Substitutions in a minibinder against a Bacillales ASCH domain-containing protein

The target is an ASCH domain-containing protein from Bacillales.

Target sequence: MLHKMKLNERPFTDMKSGKKTIEVRLNDPKRQELSIGDRIEFRKLPELKEKIVVQVISLETFATFEAMYLAIPTQHFGDEGGSLSEMVEATYEIYSLSQEEKWGTLAIGVKLIKER

Starting binder sequence: MSFRERMAGLRFSDMSDEEYDELRAYYRENRAEVVRANPHVPPDVIDELVEDQDPQDFYGALELILRPFIRGVLRREIQ

Computed backbone of the complex, before any changes:
Amino acid sequence: MLHKMKLNERPFTDMKSGKKTIEVRLNDPKRQELSIGDRIEFRKLPELKEKIVVQVISLETFATFEAMYLAIPTQHFGDEGGSLSEMVEATYEIYSLSQEEKWGTLAIGVKLIKER
Amino acid sequence: MSFRERMAGLRFSDMSDEEYDELRAYYRENRAEVVRANPHVPPDVIDELVEDQDPQDFYGALELILRPFIRGVLRREIQ
Repeated sequence: MLHKMKLNERPFTDMKSGKKTIEVRLNDPKRQELSIGDRIEFRKLPELKEKIVVQVISLETFATFEAMYLAIPTQHFGDEGGSLSEMVEATYEIYSLSQEEKWGTLAIGVKLIKER
Repeated sequence: MSFRERMAGLRFSDMSDEEYDELRAYYRENRAEVVRANPHVPPDVIDELVEDQDPQDFYGALELILRPFIRGVLRREIQ
């Protein structure tokens, strides 16, 4: 199954280069449709001119983003390094605490597909 | 408090469905100015981002495209 999603420039570049192998999302109903073996087409925000296709190789849920960042080696998230607290704070610039409580979080393991 | 004042301080990820509908209406009423303010983004892409119902993909991009416009208008009104 092919899913279509979007990424900001930095995580897109990190995923395209292979530095980022884990994508971080809320585990909302649309993300709950993902299965291991599915494909995701990511388009680069904001221009949507560039795209990559990846295969889902793992799906792991966590109650909080903090729990996720404690459990998964930070190198897999891309070049957005820093302390645990800096990573959590950056994540809350995108998502709210109430969304995290409602849905929980999802770590999507991905492998770049070399097509077109 | 005006819509612009509310949106200048409100994260798009925190918006209710009603507030998001207000943002879409604001965009539609101001589309030409928003498009001119973002010459690097095709107008149909901006339309897609504002009208899309899947918020996880683009809150950050929407902040980049709309937030400076909203704040810029508010600053001009104050000055």

All structures and binding changes here come from a model's prediction for each variant, and none is measured.

Trial 1 makes two substitutions in binder loops, S13->D and D54->I. S13 hydrogen-bonds to the backbone of target I94, while D54 forms salt bridges with target K30 and R31 and lies near the like-charged D28. Computed scoring against the target places the pair far below the starting design. The model finds no reliable binding pose. Losing the salt bridges may contribute, but the two effects cannot be separated.

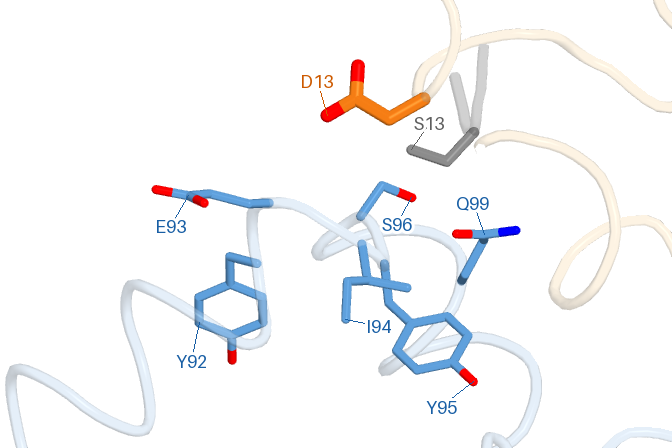
S13->D near target Y92, E93, I94 and Y95, with the old side chain in gray, the new one in orange and target residues in blue. In every panel, a dashed line is a polar contact in that particular model; some don't hold up in repeat predictions, and the text doesn't count them.

Trial 2 makes P55->L in the binder's fourth helix, where the proline has no consistent target contact. With the starting design as the baseline, the substitution raises predicted affinity, and this variant becomes the best design so far. The leucine makes no consistent contact either, but binder S13 gains a hydrogen bond to the backbone of target Y92. The benefit may be indirect, through relief of proline's constraint on the backbone.

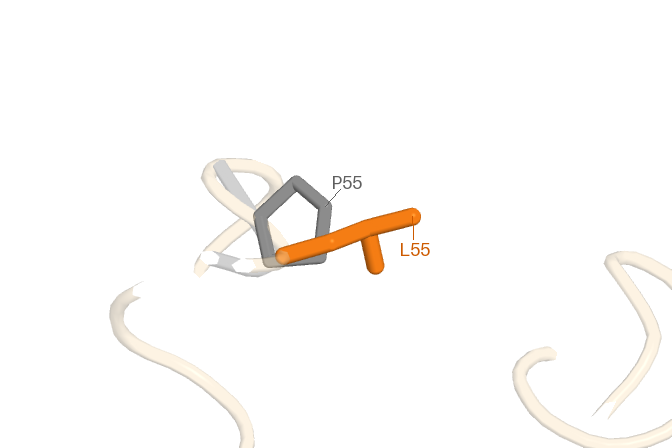
P55->L, with no target residue near enough to draw.

Trial 3 combines Q56->F and D57->W in the same helix. Q56 lies against target R25, L26, R31 and Y95, with hydrogen bonds to D28, Y95 and the L26 backbone. Binder D57 touches target M5 and K6, hydrogen-bonds to the K6 backbone and pairs with R25. According to the prediction, these substitutions make the binder far worse at holding the target. No dependable pose emerges. The two rings may crowd the site as well as remove its polar bonds.

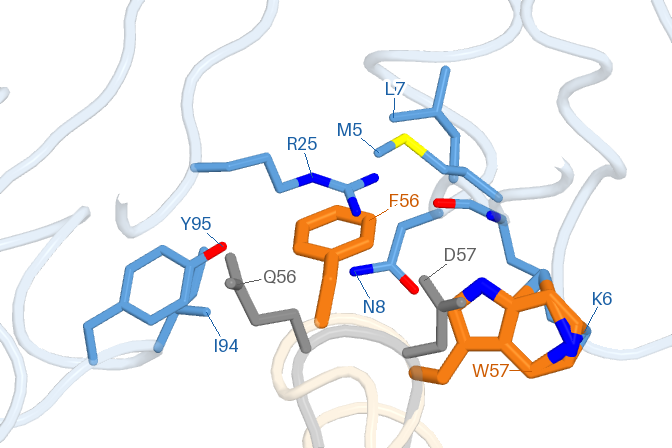
Q56->F and D57->W with target M5, K6, L7, N8, R25, I94 and Y95.

Trial 4 pairs V45->L in the third helix with D57->E. Binder V45 rests against target E47 and L48, and binder D57 links target K6 and R25. By the model's reckoning, this variant is a much weaker binder than the best design so far. Its placement on the target is uncertain. Both substitutions keep their chemistry while adding length, which suggests a tight fit at one or both sites.

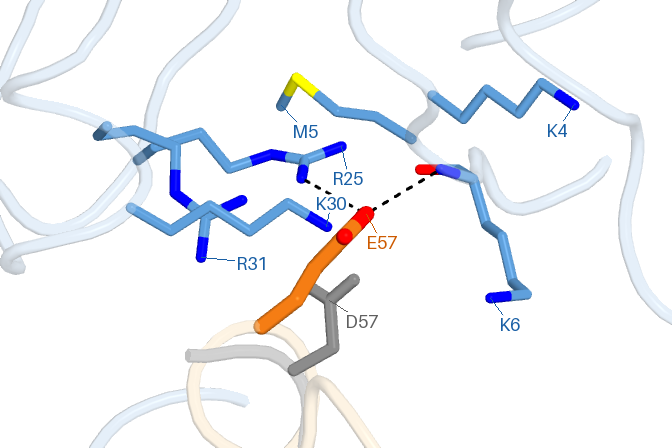
D57->E with target K4, M5, K6, R25, K30 and R31, the old binder overlaid on the new pose.

Trial 5 makes L49->F in the third helix, where the leucine touches target K6, P46 and L48. Scoring of the modelled complex places it well below the best design so far. The model cannot settle on a pose. Phenylalanine is also hydrophobic, so the likely difficulty is the size and flat shape of its ring.

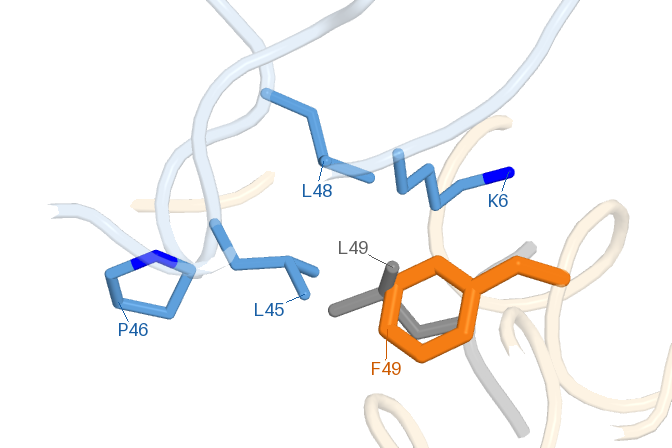
L49->F with target K6, L45, P46 and L48.

Trial 6 combines D57->W and L64->W in the fourth helix. D57 contacts target M5, K6 and R25, and binder L64 sits against target L45 and P46. Relative to the best design so far, the pair sharply lowers predicted affinity. There is no trustworthy pose to inspect. Either tryptophan could be too bulky, although D57->W is the substitution shared with trial 3.

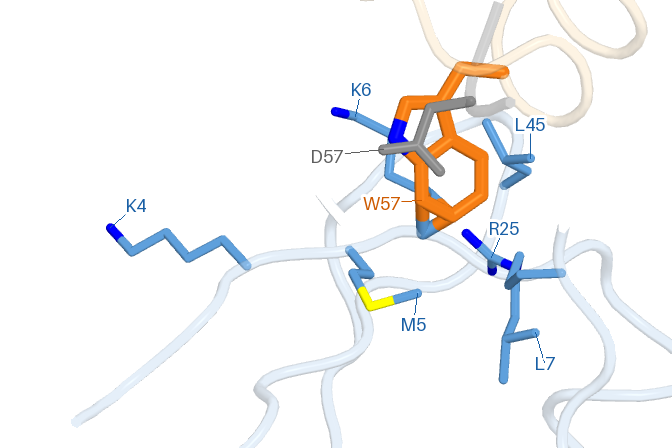
D57->W with target K4, M5, K6, L7, R25 and L45.

Trial 7 makes V45->L alone, replacing the valine that meets target E47 and L48. According to the prediction, this leaves the binder much less able to hold the target. The pose is again unresolved, and the site seems to need valine's compact shape. This substitution could account for the loss in trial 4 by itself, so the effect of D57->E remains unknown.

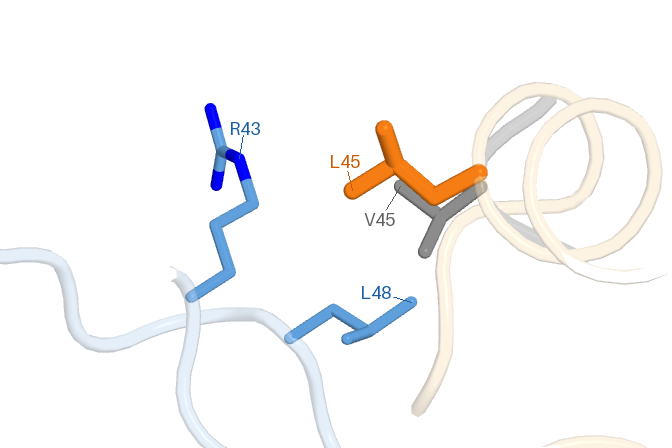
V45->L with target R43 and L48, the old binder overlaid on the new pose.

Trial 8 makes D54->P, replacing the loop aspartate that pairs with target K30 and R31. By the model's reckoning, the variant binds far more weakly than the best design so far. It has no well-defined position on the target. As in trial 1, a negative charge is removed from beside two basic residues, a plausible common cause. Proline may also distort the loop.

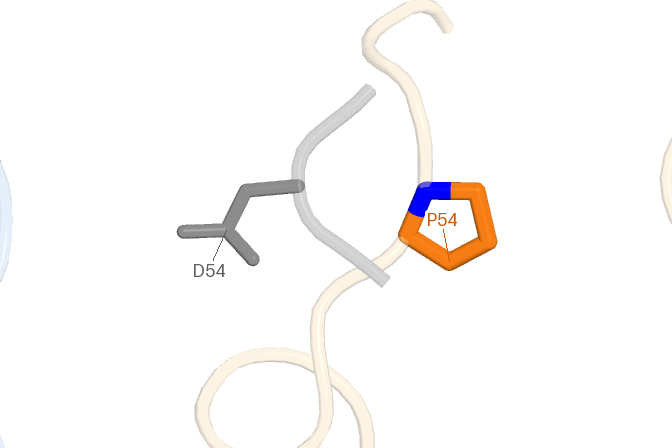
D54->P, with the old binder overlaid on the new pose and no target residue near enough to draw.

Trial 9 combines L49->W with I65->M in the fourth helix. L49 touches target K6, P46 and L48, while binder I65 only grazes target P46. Computed scoring puts the pair far below the best design so far. The tryptophan meets target L45, P46 and L48 and hydrogen-bonds to the P46 backbone, while the methionine has no lasting contact. Binder F12, V41 and E48 lose their respective contacts with target I94, E47 and K6. The large ring may fit only by displacing other parts of the interface, though I65->M could share the cost.

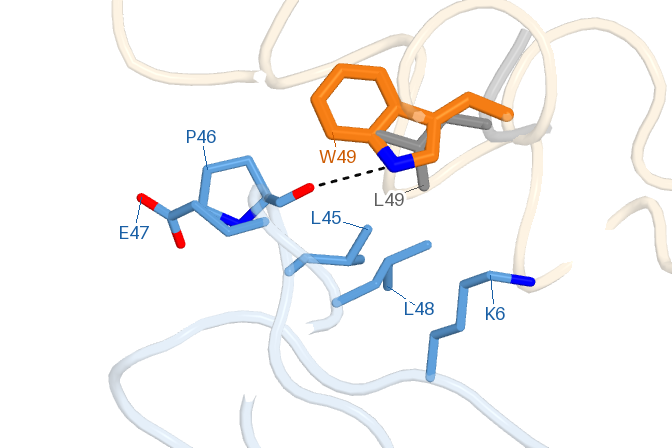
L49->W with target K6, L45, P46, E47 and L48.

Trial 10 makes R11->E in a binder loop, where the arginine forms a salt bridge with target E93. With the best design so far as the baseline, the substitution lowers predicted affinity. The glutamate finds no stable partner, and binder S13 loses contact with target Y95 and S96. Gains elsewhere, including a salt bridge from binder D54 to target R25, do not compensate. Reversing the charge probably turns attraction to target E93 into repulsion.

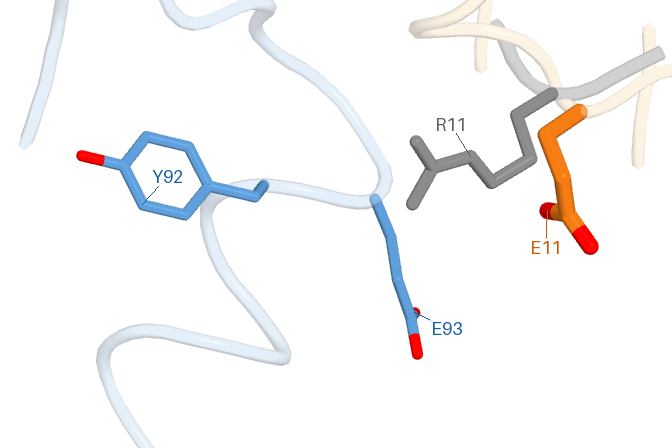
R11->E with target Y92 and E93.

Trial 11 makes D57->T. The aspartate touches target M5 and K6, with a hydrogen bond to the K6 backbone and a salt bridge to R25. According to the prediction, the substitution makes the binder far better at holding the target, and it is carried forward with P55->L. The threonine simply rests against target K6. Binder L49 and L55 gain contacts with target L45 and Y95, respectively. Binder Q56 trades target L26 for a hydrogen bond to R25, and binder E48 loses its salt bridge to target R43. A compact, neutral side chain may let its neighbours settle better, outweighing the lost polar bonds.

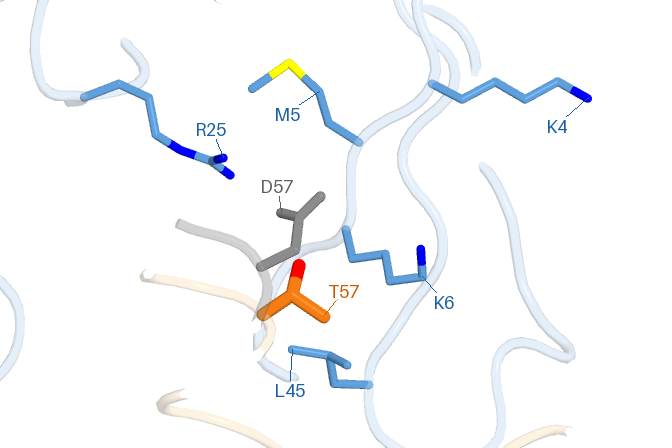
D57->T with target K4, M5, K6, R25 and L45.

Trial 12 makes L10->M at a binder loop position with no regular target contact. By the model's reckoning, this variant is a far weaker binder than the best design so far. The methionine does not engage the target either, and the contacts do not explain the result.

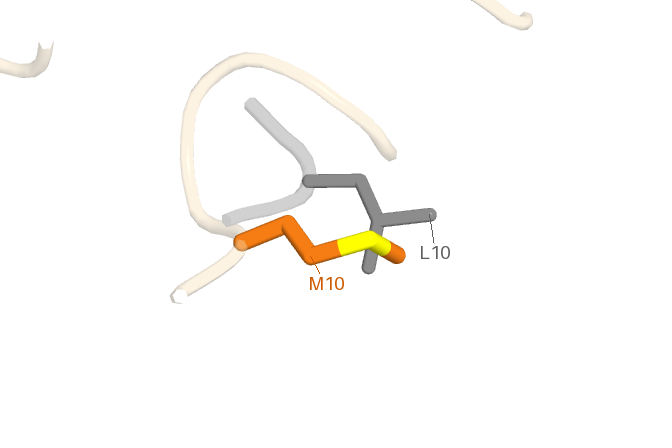
L10->M, with no target residue near enough to draw.

Trial 13 makes L49->M, where the leucine now touches target K6, L45, P46 and L48. Scoring of the predicted complex places it below the best design so far. Methionine keeps only target L45 and P46. Binder V41 loses target P46 and E47, and binder Q56 loses its hydrogen bond to target Y95, although binder E48 regains target R43. A flexible, unbranched chain probably fills this patch less well than a branched one.

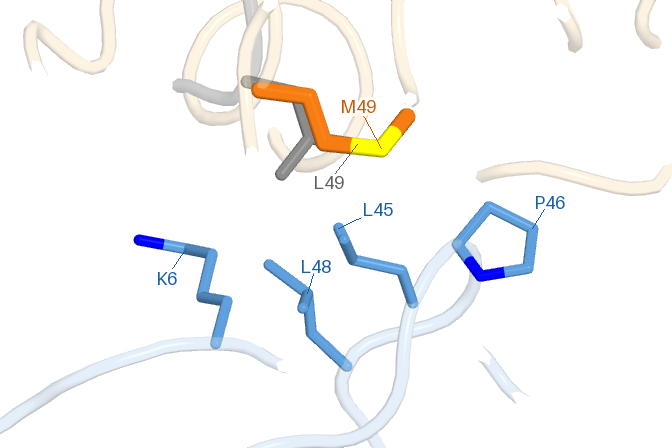
L49->M with target K6, L45, P46 and L48.

Trial 14 makes I65->T, replacing the isoleucine that lightly brushes target P46. Against the best design so far, the substitution lowers computed affinity. The threonine has no persistent target contact. So marginal a contact explains little, though isoleucine may also support the binder's own hydrophobic packing.

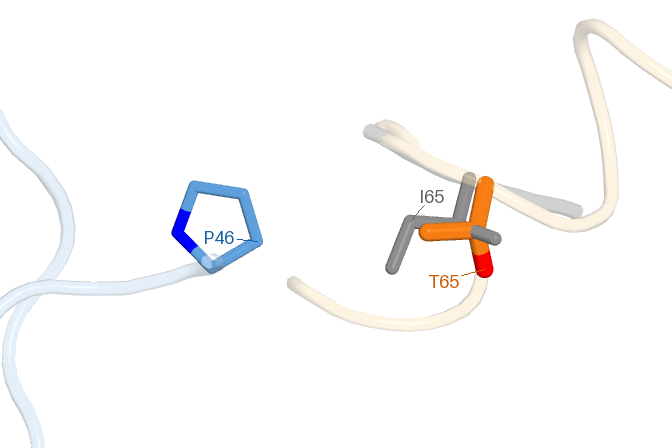
I65->T with target P46.

Trial 15 makes F12->K in a binder loop, where the ring lies against target I94. According to the prediction, the binder becomes far worse at holding the target. The lysine still reaches I94, and binder H40 gains contact with target E47. However, binder S13 loses its backbone hydrogen bond with target E93 and its packing against I94 and Y95. The ring may be what holds this loop in position.

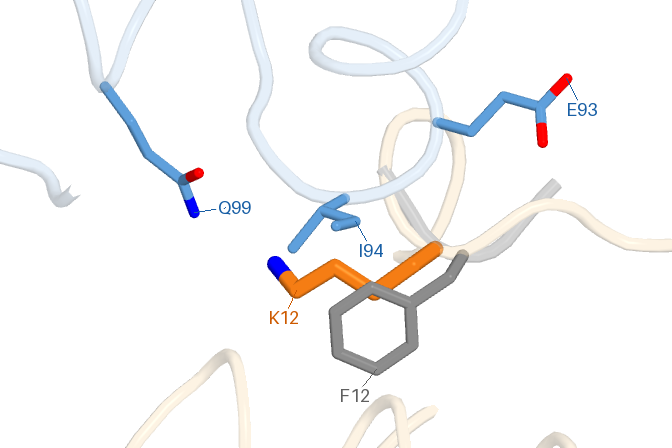
F12->K with target E93, I94 and Q99.

Trial 16 combines L49->I and Q56->Y. L49 touches target K6, L45, P46 and L48, and binder Q56 hydrogen-bonds to target R25 and Y95. By the model's reckoning, the variant is a stronger binder than the best design so far, and both substitutions are kept. The isoleucine retains target L45, P46 and L48. The tyrosine lies against target K6, L7, N8, R25, L45 and I94, and hydrogen-bonds to the backbone and side chain of N8. Binder L55 gains target Q99, while binder S13 and D54 lose target I94 and K30, respectively. Tyrosine's broad packing and polar tip offer a likely explanation, but neither substitution is tested alone.

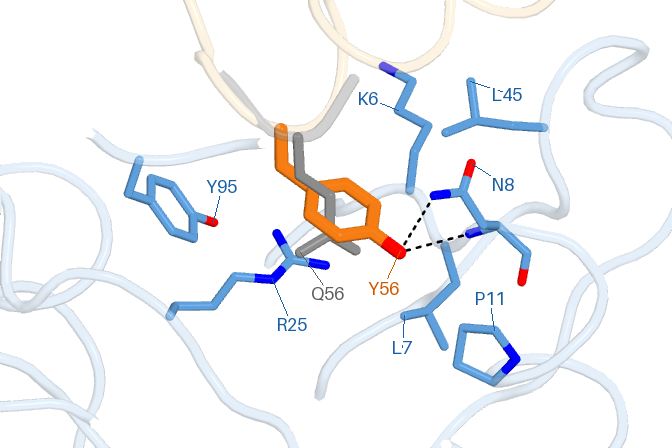
Q56->Y with target K6, L7, N8, P11, R25, L45 and Y95.

Trial 17 makes Y56->K, replacing the tyrosine that bonds to target N8 and lies among K6, L7, R25, L45 and I94. Computed scoring places the substitution far below the best design so far. The lysine forms a salt bridge with target E23, hydrogen-bonds to the V24 backbone and still touches R25 and I94. The tyrosine's other contacts disappear, and binder L55 loses target Q99. The new salt bridge probably cannot repay the lost packing and the positive charge placed beside target R25.

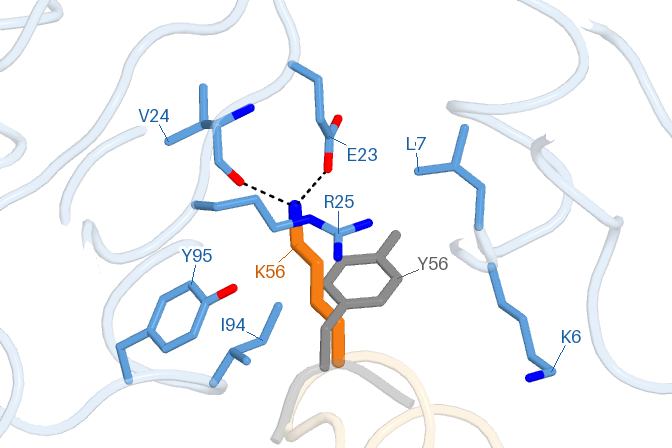
Y56->K with target K6, L7, E23, V24, R25, I94 and Y95.

The best design overall is the trial 16 variant, carrying L49->I, P55->L, Q56->Y and D57->T. It is predicted to bind far better than the starting design, and the model is confident of its interface.

Final binder sequence: MSFRERMAGLRFSDMSDEEYDELRAYYRENRAEVVRANPHVPPDVIDEIVEDQDLYTFYGALELILRPFIRGVLRREIQ

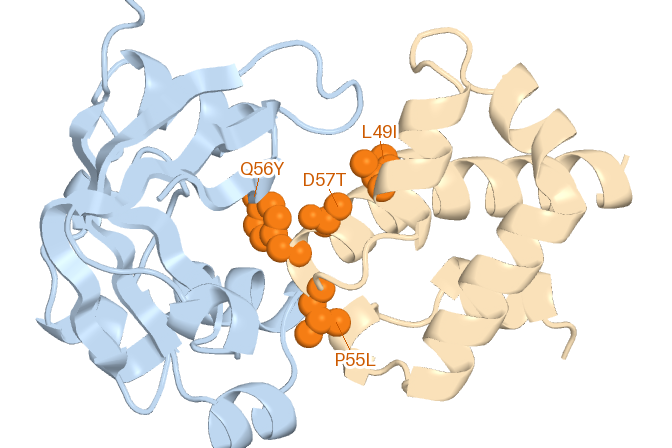
The whole final complex, with the target in pale blue, the binder in pale orange and the side chains that differ from the start as orange spheres.

Against this target, the predictions favor a compact, neutral threonine at binder position 57, facing target K6. Beside it they favor tyrosine at 56, reaching target N8, and leucine over proline at 55, against target Y95 and Q99. The target stretch from L45 to L48 suits branched aliphatic side chains of closely matched size, with valine at binder position 45, leucine or isoleucine at 49, and leucine retained at 64. The gain with binder Y56 and I49 belongs to the pair.

Around this centre, the predictions favor keeping binder R11 opposite target E93, binder F12 against target I94, and an acidic binder D54 near target R31. Binder S13 bonds to the target backbone, and binder E48 and D52 pair with target K6, though none of these three is tested alone. The predictions argue against leucine at binder position 45, aromatic rings or methionine at 49, glutamate at 11, lysine at 12 or 56, and proline at 54. Tryptophan at 57 or 64 is suspect, but appears only in paired substitutions. Binder L10 and I65 are also best retained, since replacing them lowers predicted binding despite their little or no contact with the target.